Nanobody mutations at the surface of IscA

A glutamate projects from a helix of the iron-binding protein IscA from Micrococcales, placing a negative charge beside a hydrophobic patch of valine and leucine. This is the site our nanobody faces. All structures here are computed, and every statement about binding comes from a prediction, not an experiment.

Target sequence: MLTVTDNAQAAVKGLTADQTLPESAGLRLSLADDPGKLEVAVVSQPQPTDQVVAGSDANVYVAEDCAEVLEDQTLDAGQTADGIGFSLVPQHAG

Starting nanobody: DVQLQASGGGSVQAGGSLRLSCVASQNILKLKWMGWYRQVPGSQRERVALIMGDLVTLAGSVEGRFTISRDNAKNSIYLQMNNLKPEDSAVYYCRAYKSGSYWGQGTQVTVSS

Here is the predicted structure of the unmutated complex.
């Protein structure tokens, strides 16, 4: 299962802090229209088939179409020149 | 529809190597991701290695021994299996994802001690 760092949990909470969003709002990872790429989006709720990432204080959702590809990955976040960015890091040294 | 043909299985001694190939019936650049699974009788299919763009995901049990690669010109992915162990014996299946999953027929790998 995808894991989420404390940095990424904080980033998601910041992105979903809008008072107009429900408590189920979170970050959703899914396959992009571009083959071989992921889409990252703020959503108000998960899709029925989404995986809800366990052990994350912030809501993180993984679409069924990429859940297995992300099984051995960790979602991280950090400051970049353009603001907060998300990245994937293998859970095991590869 | 995507049709997949896996090959390269066989019998080897422990410590040996094999290379599996999977050829797709359409341009693999249009597929979302591809990979290899394996199954021993009486168990569920187990993920071995997946490739999506530049992202590679390997099962912990094969990390450091197996490598997945892609050749776009040949519409193929490969699984290089080194330092094979008897527990690697299984039928290996190729899988591709587009709007749903497509599976190949499988190729038997047998590793004897």
């Amino acid at each position: 299962m995808l894991t989420v760092t404390d940095n990424a949990q904080a980033a998601v909470k910041g992105l979903t802090a809008d008072q107009t969003l429900p408590e189920s709002a979170g970050l959703r990872l899914s396959l992009a229209d571009d083959p071989g790429k992921l889409e990252v989006a703020v959503v108000s709720q998960p899709q029925p088939t989404d995986q809800v990432v366990a052990g994350s204080d912030a809501n993180v959702y993984v679409a069924e179409d990429c859940a297995e590809v992300l099984e051995d990955q960790t979602l991280d976040a950090g400051q970049t020149a353009d603001g907060i960015g998300f990245s994937l890091v293998p859970q095991h040294a590869g | 529809d995507v049709q997949l043909q896996a090959s390269g299985g066989g019998s080897v001694q422990a410590g040996g190597s094999l290379r599996l190939s999977c050829v797709a019936s359409q341009n693999i650049l249009k597929l979302k991701w591809m990979g290899w699974y394996r199954q021993v009788p009486g168990s569920q299919r187990e993920r071995v290695a997946l490739i999506m763009g530049d992202l590679v995901t390997l099962a912990g049990s094969v990390e450091g021994r197996f490598t997945i690669s892609r050749d776009n010109a040949k519409n193929s992915i490969y699984l290089q299996m080194n330092n094979l162990k008897p527990e690697d014996s299984a039928v290996y299946y190729c899988r591709a994802y587009k709007s749903g999953s497509y599976w190949g027929q499988g190729t038997q790998v047998t590793v004897s001690s």

Numbering runs sequentially along each chain, without an antibody scheme. Target residues are always labeled as such, and the rest are the nanobody's. Each round mutates the working design, the best so far, and is compared with it.

What does L31Y do in CDR1, where the leucine only grazes target P35? Computed binding is about level, so the leucine stays. The tyrosine merely brushes target P35 and G36, while K32 trades a hydrogen bond to target A32 for one to target G36. Position 31 seems too peripheral for a ring to add much.

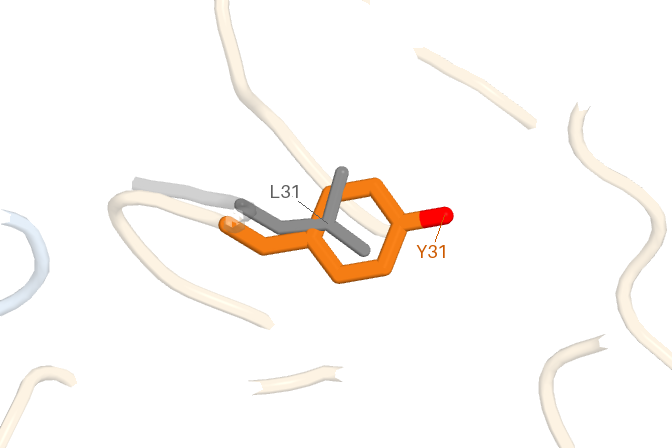
L31Y, with no target residue near enough to draw; close-ups show old side chains in gray, new ones in orange and target residues in blue. Only one of the repeated predictions is pictured each time, with dashes for its possible hydrogen bonds; the text counts only contacts that most of the models share.

How do L29I, W33R and L55H fare together? In CDR1, L29 skims target P35, and W33 lies against target L31 and V69 while hydrogen-bonding to the backbone of target D65. In CDR2, L55 meets target V69 and Q73. Predicted affinity decreases sharply, and the set is dropped. No reliable pose emerges. Polar replacements may suit the hydrophobic patch poorly, but no single mutation can be blamed.

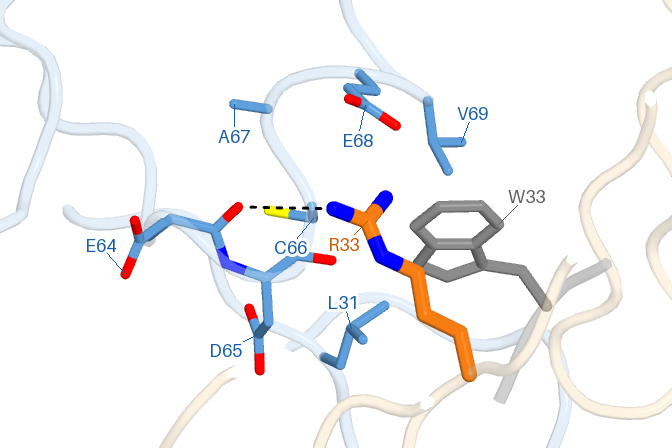
W33R among target L31, D65, E68 and V69.

What about L55V, T57I and Y97K? L55 meets target V69 and Q73, T57 in CDR2 touches target D72 and hydrogen-bonds to the backbone of target V69, and Y97 in CDR3 rests on target L31 and D65. The calculation strongly disfavors the trio, which is discarded. The complex cannot be modelled with confidence. A shorter side chain, a lost hydroxyl and a lost ring could each contribute.

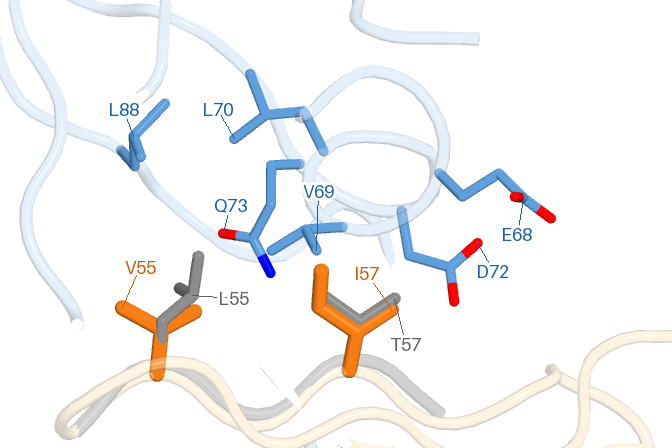
T57I and L55V laid onto the earlier pose, near target V69, D72, Q73 and L88.

What follows from L29E, at a leucine that hardly reaches target P35? Computed binding goes up, and E29 enters the working design. The glutamate makes the same glancing contact, so the contacts do not explain the gain.

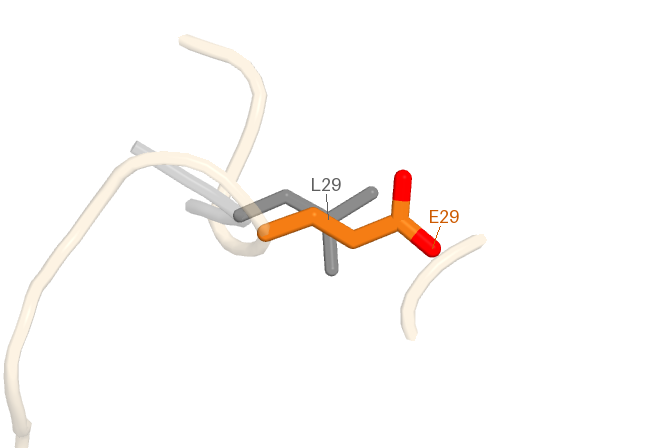
L29E, with no target residue close enough to draw.

How does K32Y play out in CDR1? The lysine lies along target L31 and hydrogen-bonds to the backbone of target A32. Predicted affinity hardly moves, and K32 remains. The tyrosine covers target L31 and P35 but lacks that bond, while W33 loses contact with target L31 and framework Y37 stops packing against target E68. Gains and losses may cancel.

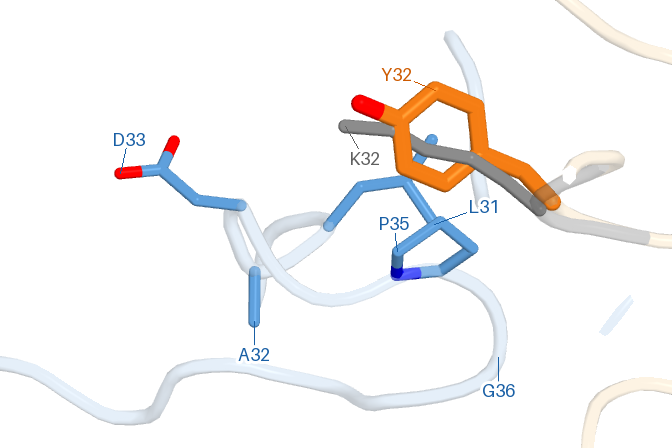
K32Y beside target L31, A32, P35 and G36.

What happens with L50G, where the CDR2 leucine sits against target E68 and V69? This variant is expected to be a much weaker binder and is set aside. It yields no dependable pose. Glycine has no side chain, so it probably leaves a hollow against the helix and may loosen the nanobody's own strand.

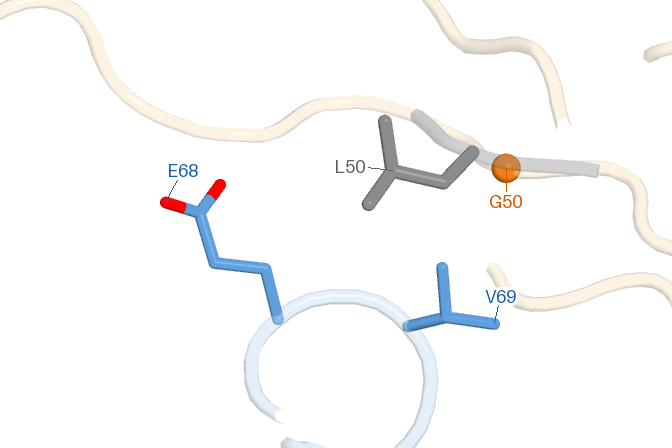
L50G facing target E68 and V69.

What does K32H make of the lysine's place by target L31 and A32? The calculation favors it, and H32 is carried forward. The histidine packs against target L31 and P35 and hydrogen-bonds to the backbone of target G36. L55 gains contact with target V69, while W33 loses target L31. A compact polar ring may fit this loop by packing and bonding at once.

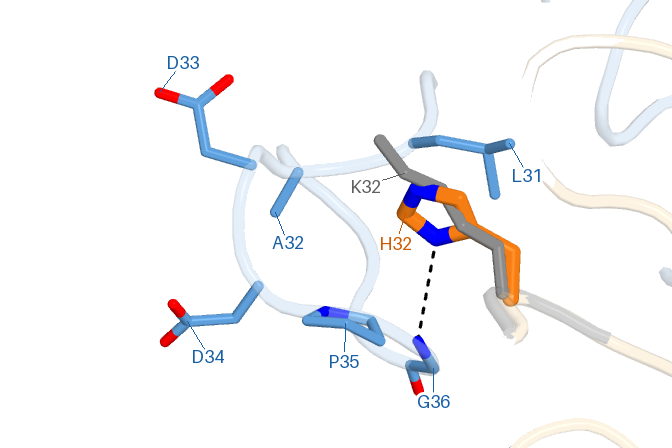
K32H along target L31 and the loop from A32 to G36.

And M52F, at the CDR2 methionine that touches target G36, L38 and V69? It is expected to hurt, so M52 stays. The phenylalanine also reaches target L31 and K37, and W33 and framework R47 gain contacts with target E68. However, H32 and W33 lose their hydrogen bonds to target G36 and D65. The rigid ring may win its space by displacing its neighbors.

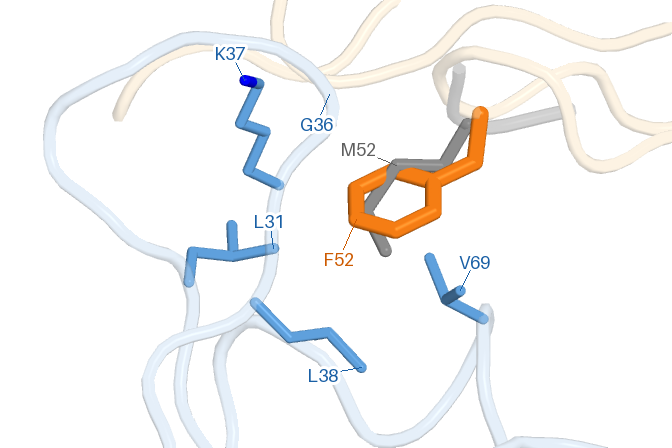
M52F among target L31, G36, K37, L38 and V69.

What comes of H32M, replacing the ring that meets target L31, P35 and G36? Computed binding goes down steeply, and the histidine is retained. Methionine touches target L31, D34 and P35 and bonds to target G36 through its backbone, but its side chain cannot donate a hydrogen bond. That may matter, though the contacts hardly account for so large a drop.

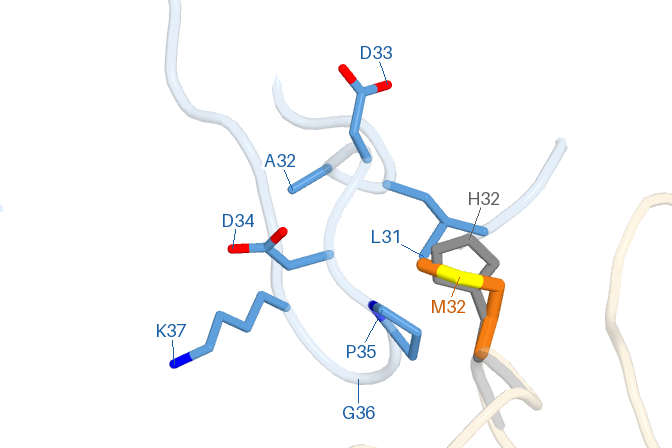
H32M beside target L31, D34, P35 and G36.

How does L31I compare, at the leucine now skimming target P35 and G36? The calculation has no clear preference, and the working design stands. Isoleucine stays just as marginal. W33 regains target L31 and Y37 loses its packing on target E68, apparently an even trade.

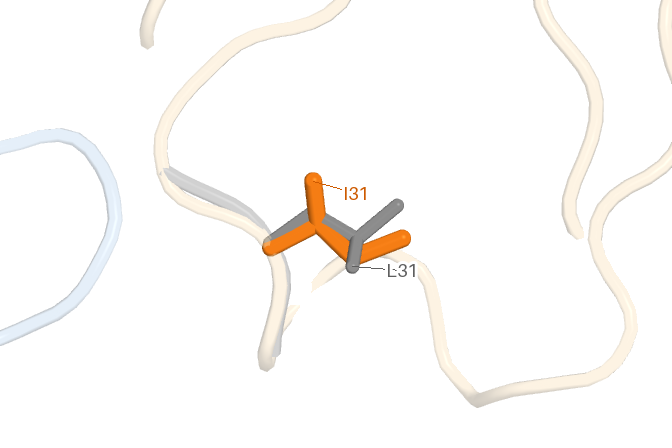
L31I, with no target residue within drawing range.

What is the effect of Y97W, at the tyrosine resting on target L31 and D65? The variant is expected to bind about as well and is not adopted. Tryptophan keeps the contact with target D65, while W33 picks up target L31. Another large ring with a polar group seems an adequate substitute.

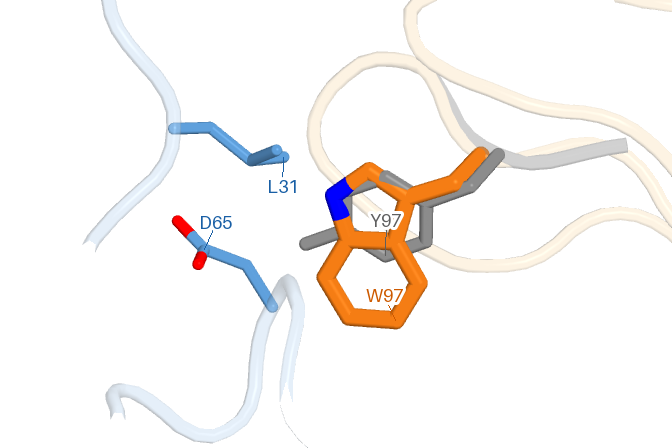
Y97W next to target L31 and D65.

And Y97V, at that same tyrosine over target L31 and D65? Predicted affinity decreases, so Y97 stays. Valine makes no lasting contact with the target, and H32 loses its packing on target P35 and its bond to target G36. Valine is probably too short to span the gap, with effects that spread to CDR1.

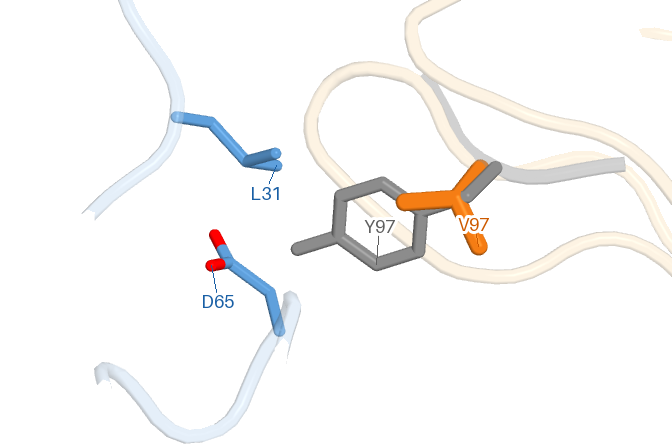
Y97V with target L31 and D65.

Where does L50F lead, given the leucine's contacts with target E68 and V69? The mutation is expected to hurt badly and is dropped. Phenylalanine packs only against target V69. Despite new hydrogen bonds elsewhere, W33 loses its bond to target D65, and Y37 and R47 lose their packing on target E68 and E71. Taken with glycine, this suggests a space closely matched to leucine.

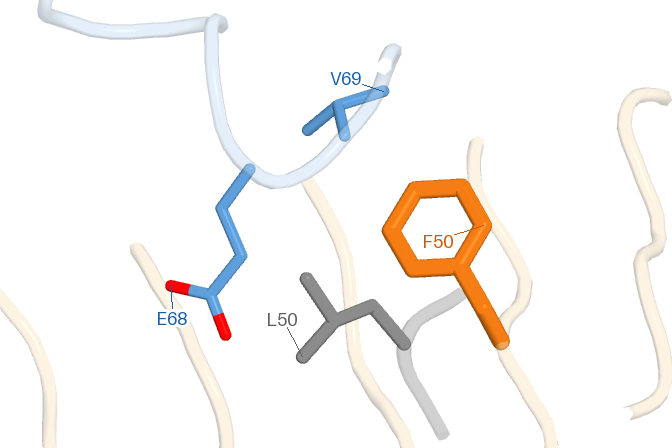
L50F against target E68 and V69.

What does R95S do in CDR3, where the arginine forms a salt bridge with target E68? Predicted affinity falls a long way, and R95 is kept. Serine has no steady hold on the target. Short and uncharged, it likely leaves the glutamate at the interface without a positive partner.

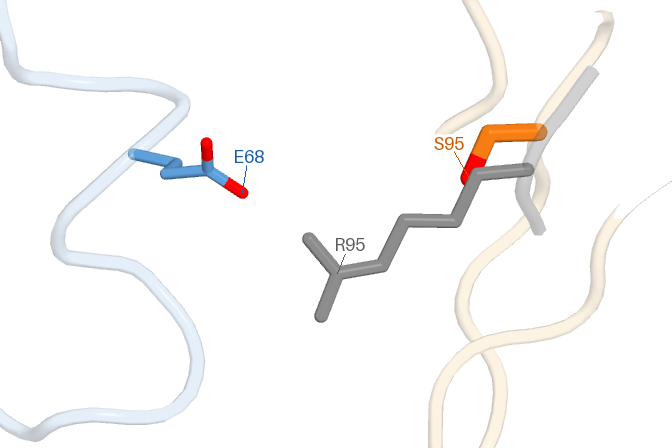
R95S opposite target E68.

How about L58P, at a CDR2 leucine that only brushes target D72? The variant is expected to be a stronger binder and becomes the working design. Proline packs against target H92 and G94, and the backbones of nanobody G64 and target G94 form a hydrogen bond, although L55 loses target V69. The rigid ring may offer a ledge for the target's C-terminal tail.

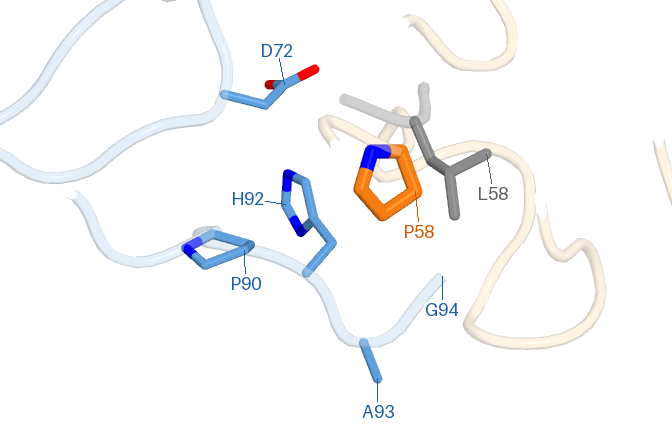
L58P near target D72, P90, H92, A93 and G94.

What results from Y97F, which removes the hydroxyl from the ring on target L31 and D65? Computed binding goes down, and tyrosine holds its place. Phenylalanine keeps those contacts, but the bond between G64 and target G94 disappears. Since tryptophan is tolerated, a polar group near the aspartate may help, though no hydrogen bond from Y97 appears in the model.

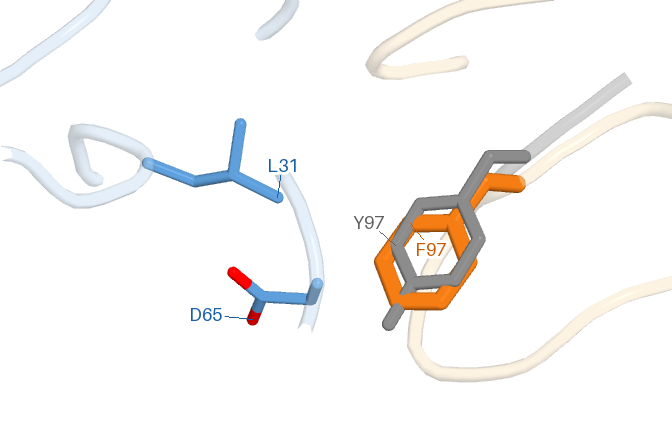
Y97F beside target L31 and D65.

How does H32R fare in place of the histidine on target L31, P35 and G36? It is disfavored by the calculation and left behind. Arginine packs along target L31 and hydrogen-bonds to the backbone of target L31, A32 and G36. It gives up target P35, however, and G64 loses its bond to target G94. Extra bonds evidently need not outweigh the fit of a compact ring.

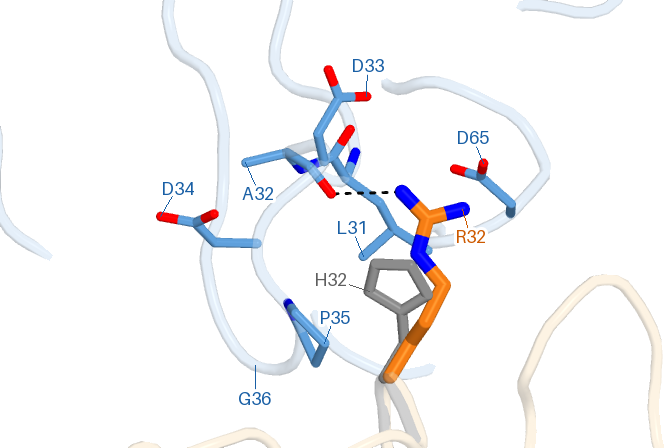
H32R near target L31, A32, P35 and G36.

What do E29D, L50P and R95I do together? E29 grazes target P35, L50 sits against target E68 and V69, and R95 pairs with target E68. A far weaker binder is expected, and none of them is kept. The pose is too uncertain to read. Positions 50 and 95 are plausible causes, since each is sensitive on its own, but this round cannot apportion the loss.

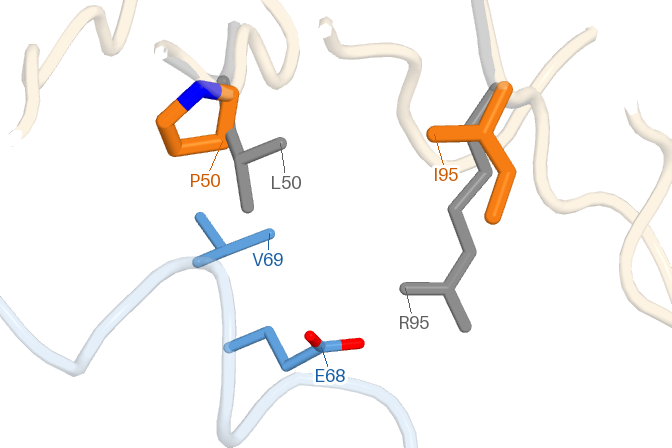
L50P and R95I laid onto the earlier pose, facing target E68 and V69.

What about L31I, M52L and T57S in combination? L31 skims target P35 and G36, and M52 touches target G36, L38 and V69. T57 packs against target D72 and hydrogen-bonds to target Q73 and the backbone of target V69. Predicted affinity increases, and all three are carried forward. I31 remains peripheral, L52 adds target K37, and S57 keeps the hydrogen bonds without packing on target D72. W33 regains target L31, while the H32 side chain and G64 lose their bonds to target G36 and G94. L31I is neutral in an earlier round, which hints at the CDR2 mutations, but neither is tested alone.

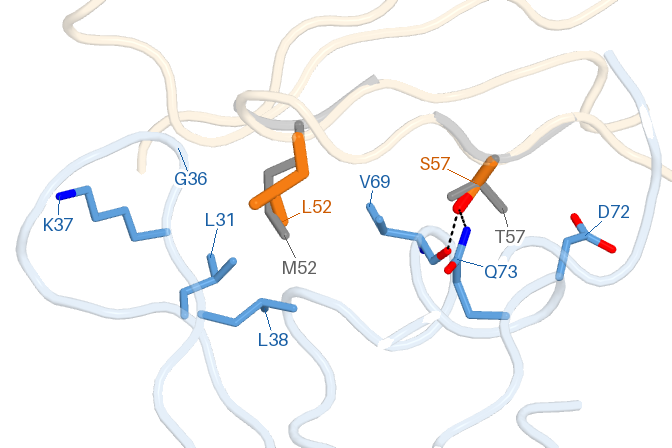
M52L and T57S among target G36, K37, L38, V69, D72 and Q73.

This last design is the best overall. It carries L29E, L31I, K32H, M52L, T57S and L58P, has a confidently modelled interface, and is expected to be a much stronger binder than the start.

Final nanobody: DVQLQASGGGSVQAGGSLRLSCVASQNIEKIHWMGWYRQVPGSQRERVALILGDLVSPAGSVEGRFTISRDNAKNSIYLQMNNLKPEDSAVYYCRAYKSGSYWGQGTQVTVSS

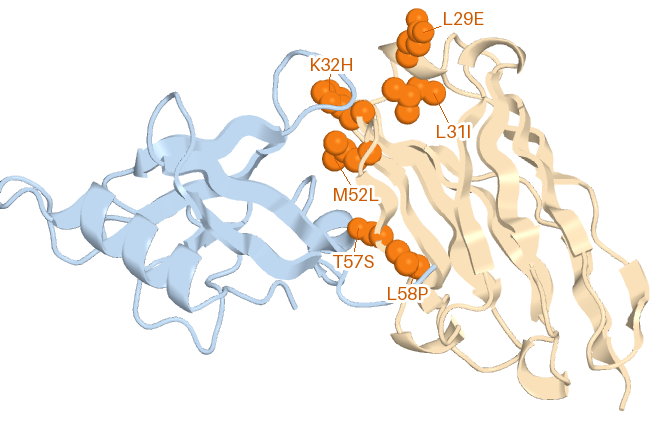
The final complex, with the target in pale blue, the nanobody in pale orange and side chains that differ from the start as orange spheres.

What does this target want from a binder? The predictions favor arginine at 95 to pair with target E68, which Y37 also hydrogen-bonds, and leucine at 50 to fit against target E68 and V69. W33 and a medium-sized aliphatic residue at 52 cover the hydrophobic patch of target L31, L38 and V69, although W33 is never varied alone.

Around that core, they favor histidine at 32 against the target's P35 loop, tyrosine or tryptophan at 97 beside target D65, and proline at 58 by the target's tail. In the final model, a small hydroxyl side chain at 57 bonds to target V69 and Q73, L55 meets target Q73 and L88, and R47 forms a salt bridge with target D72. Position 31 tolerates the substitutions tried, and glutamate at 29 is favored for reasons the contacts do not reveal.

The calculations argue against losing the arginine at 95, glycine at 50, phenylalanine at 50 or 52, methionine or arginine at 32, and valine or phenylalanine at 97. Here, a side chain that touches more of the target is not necessarily predicted to bind better.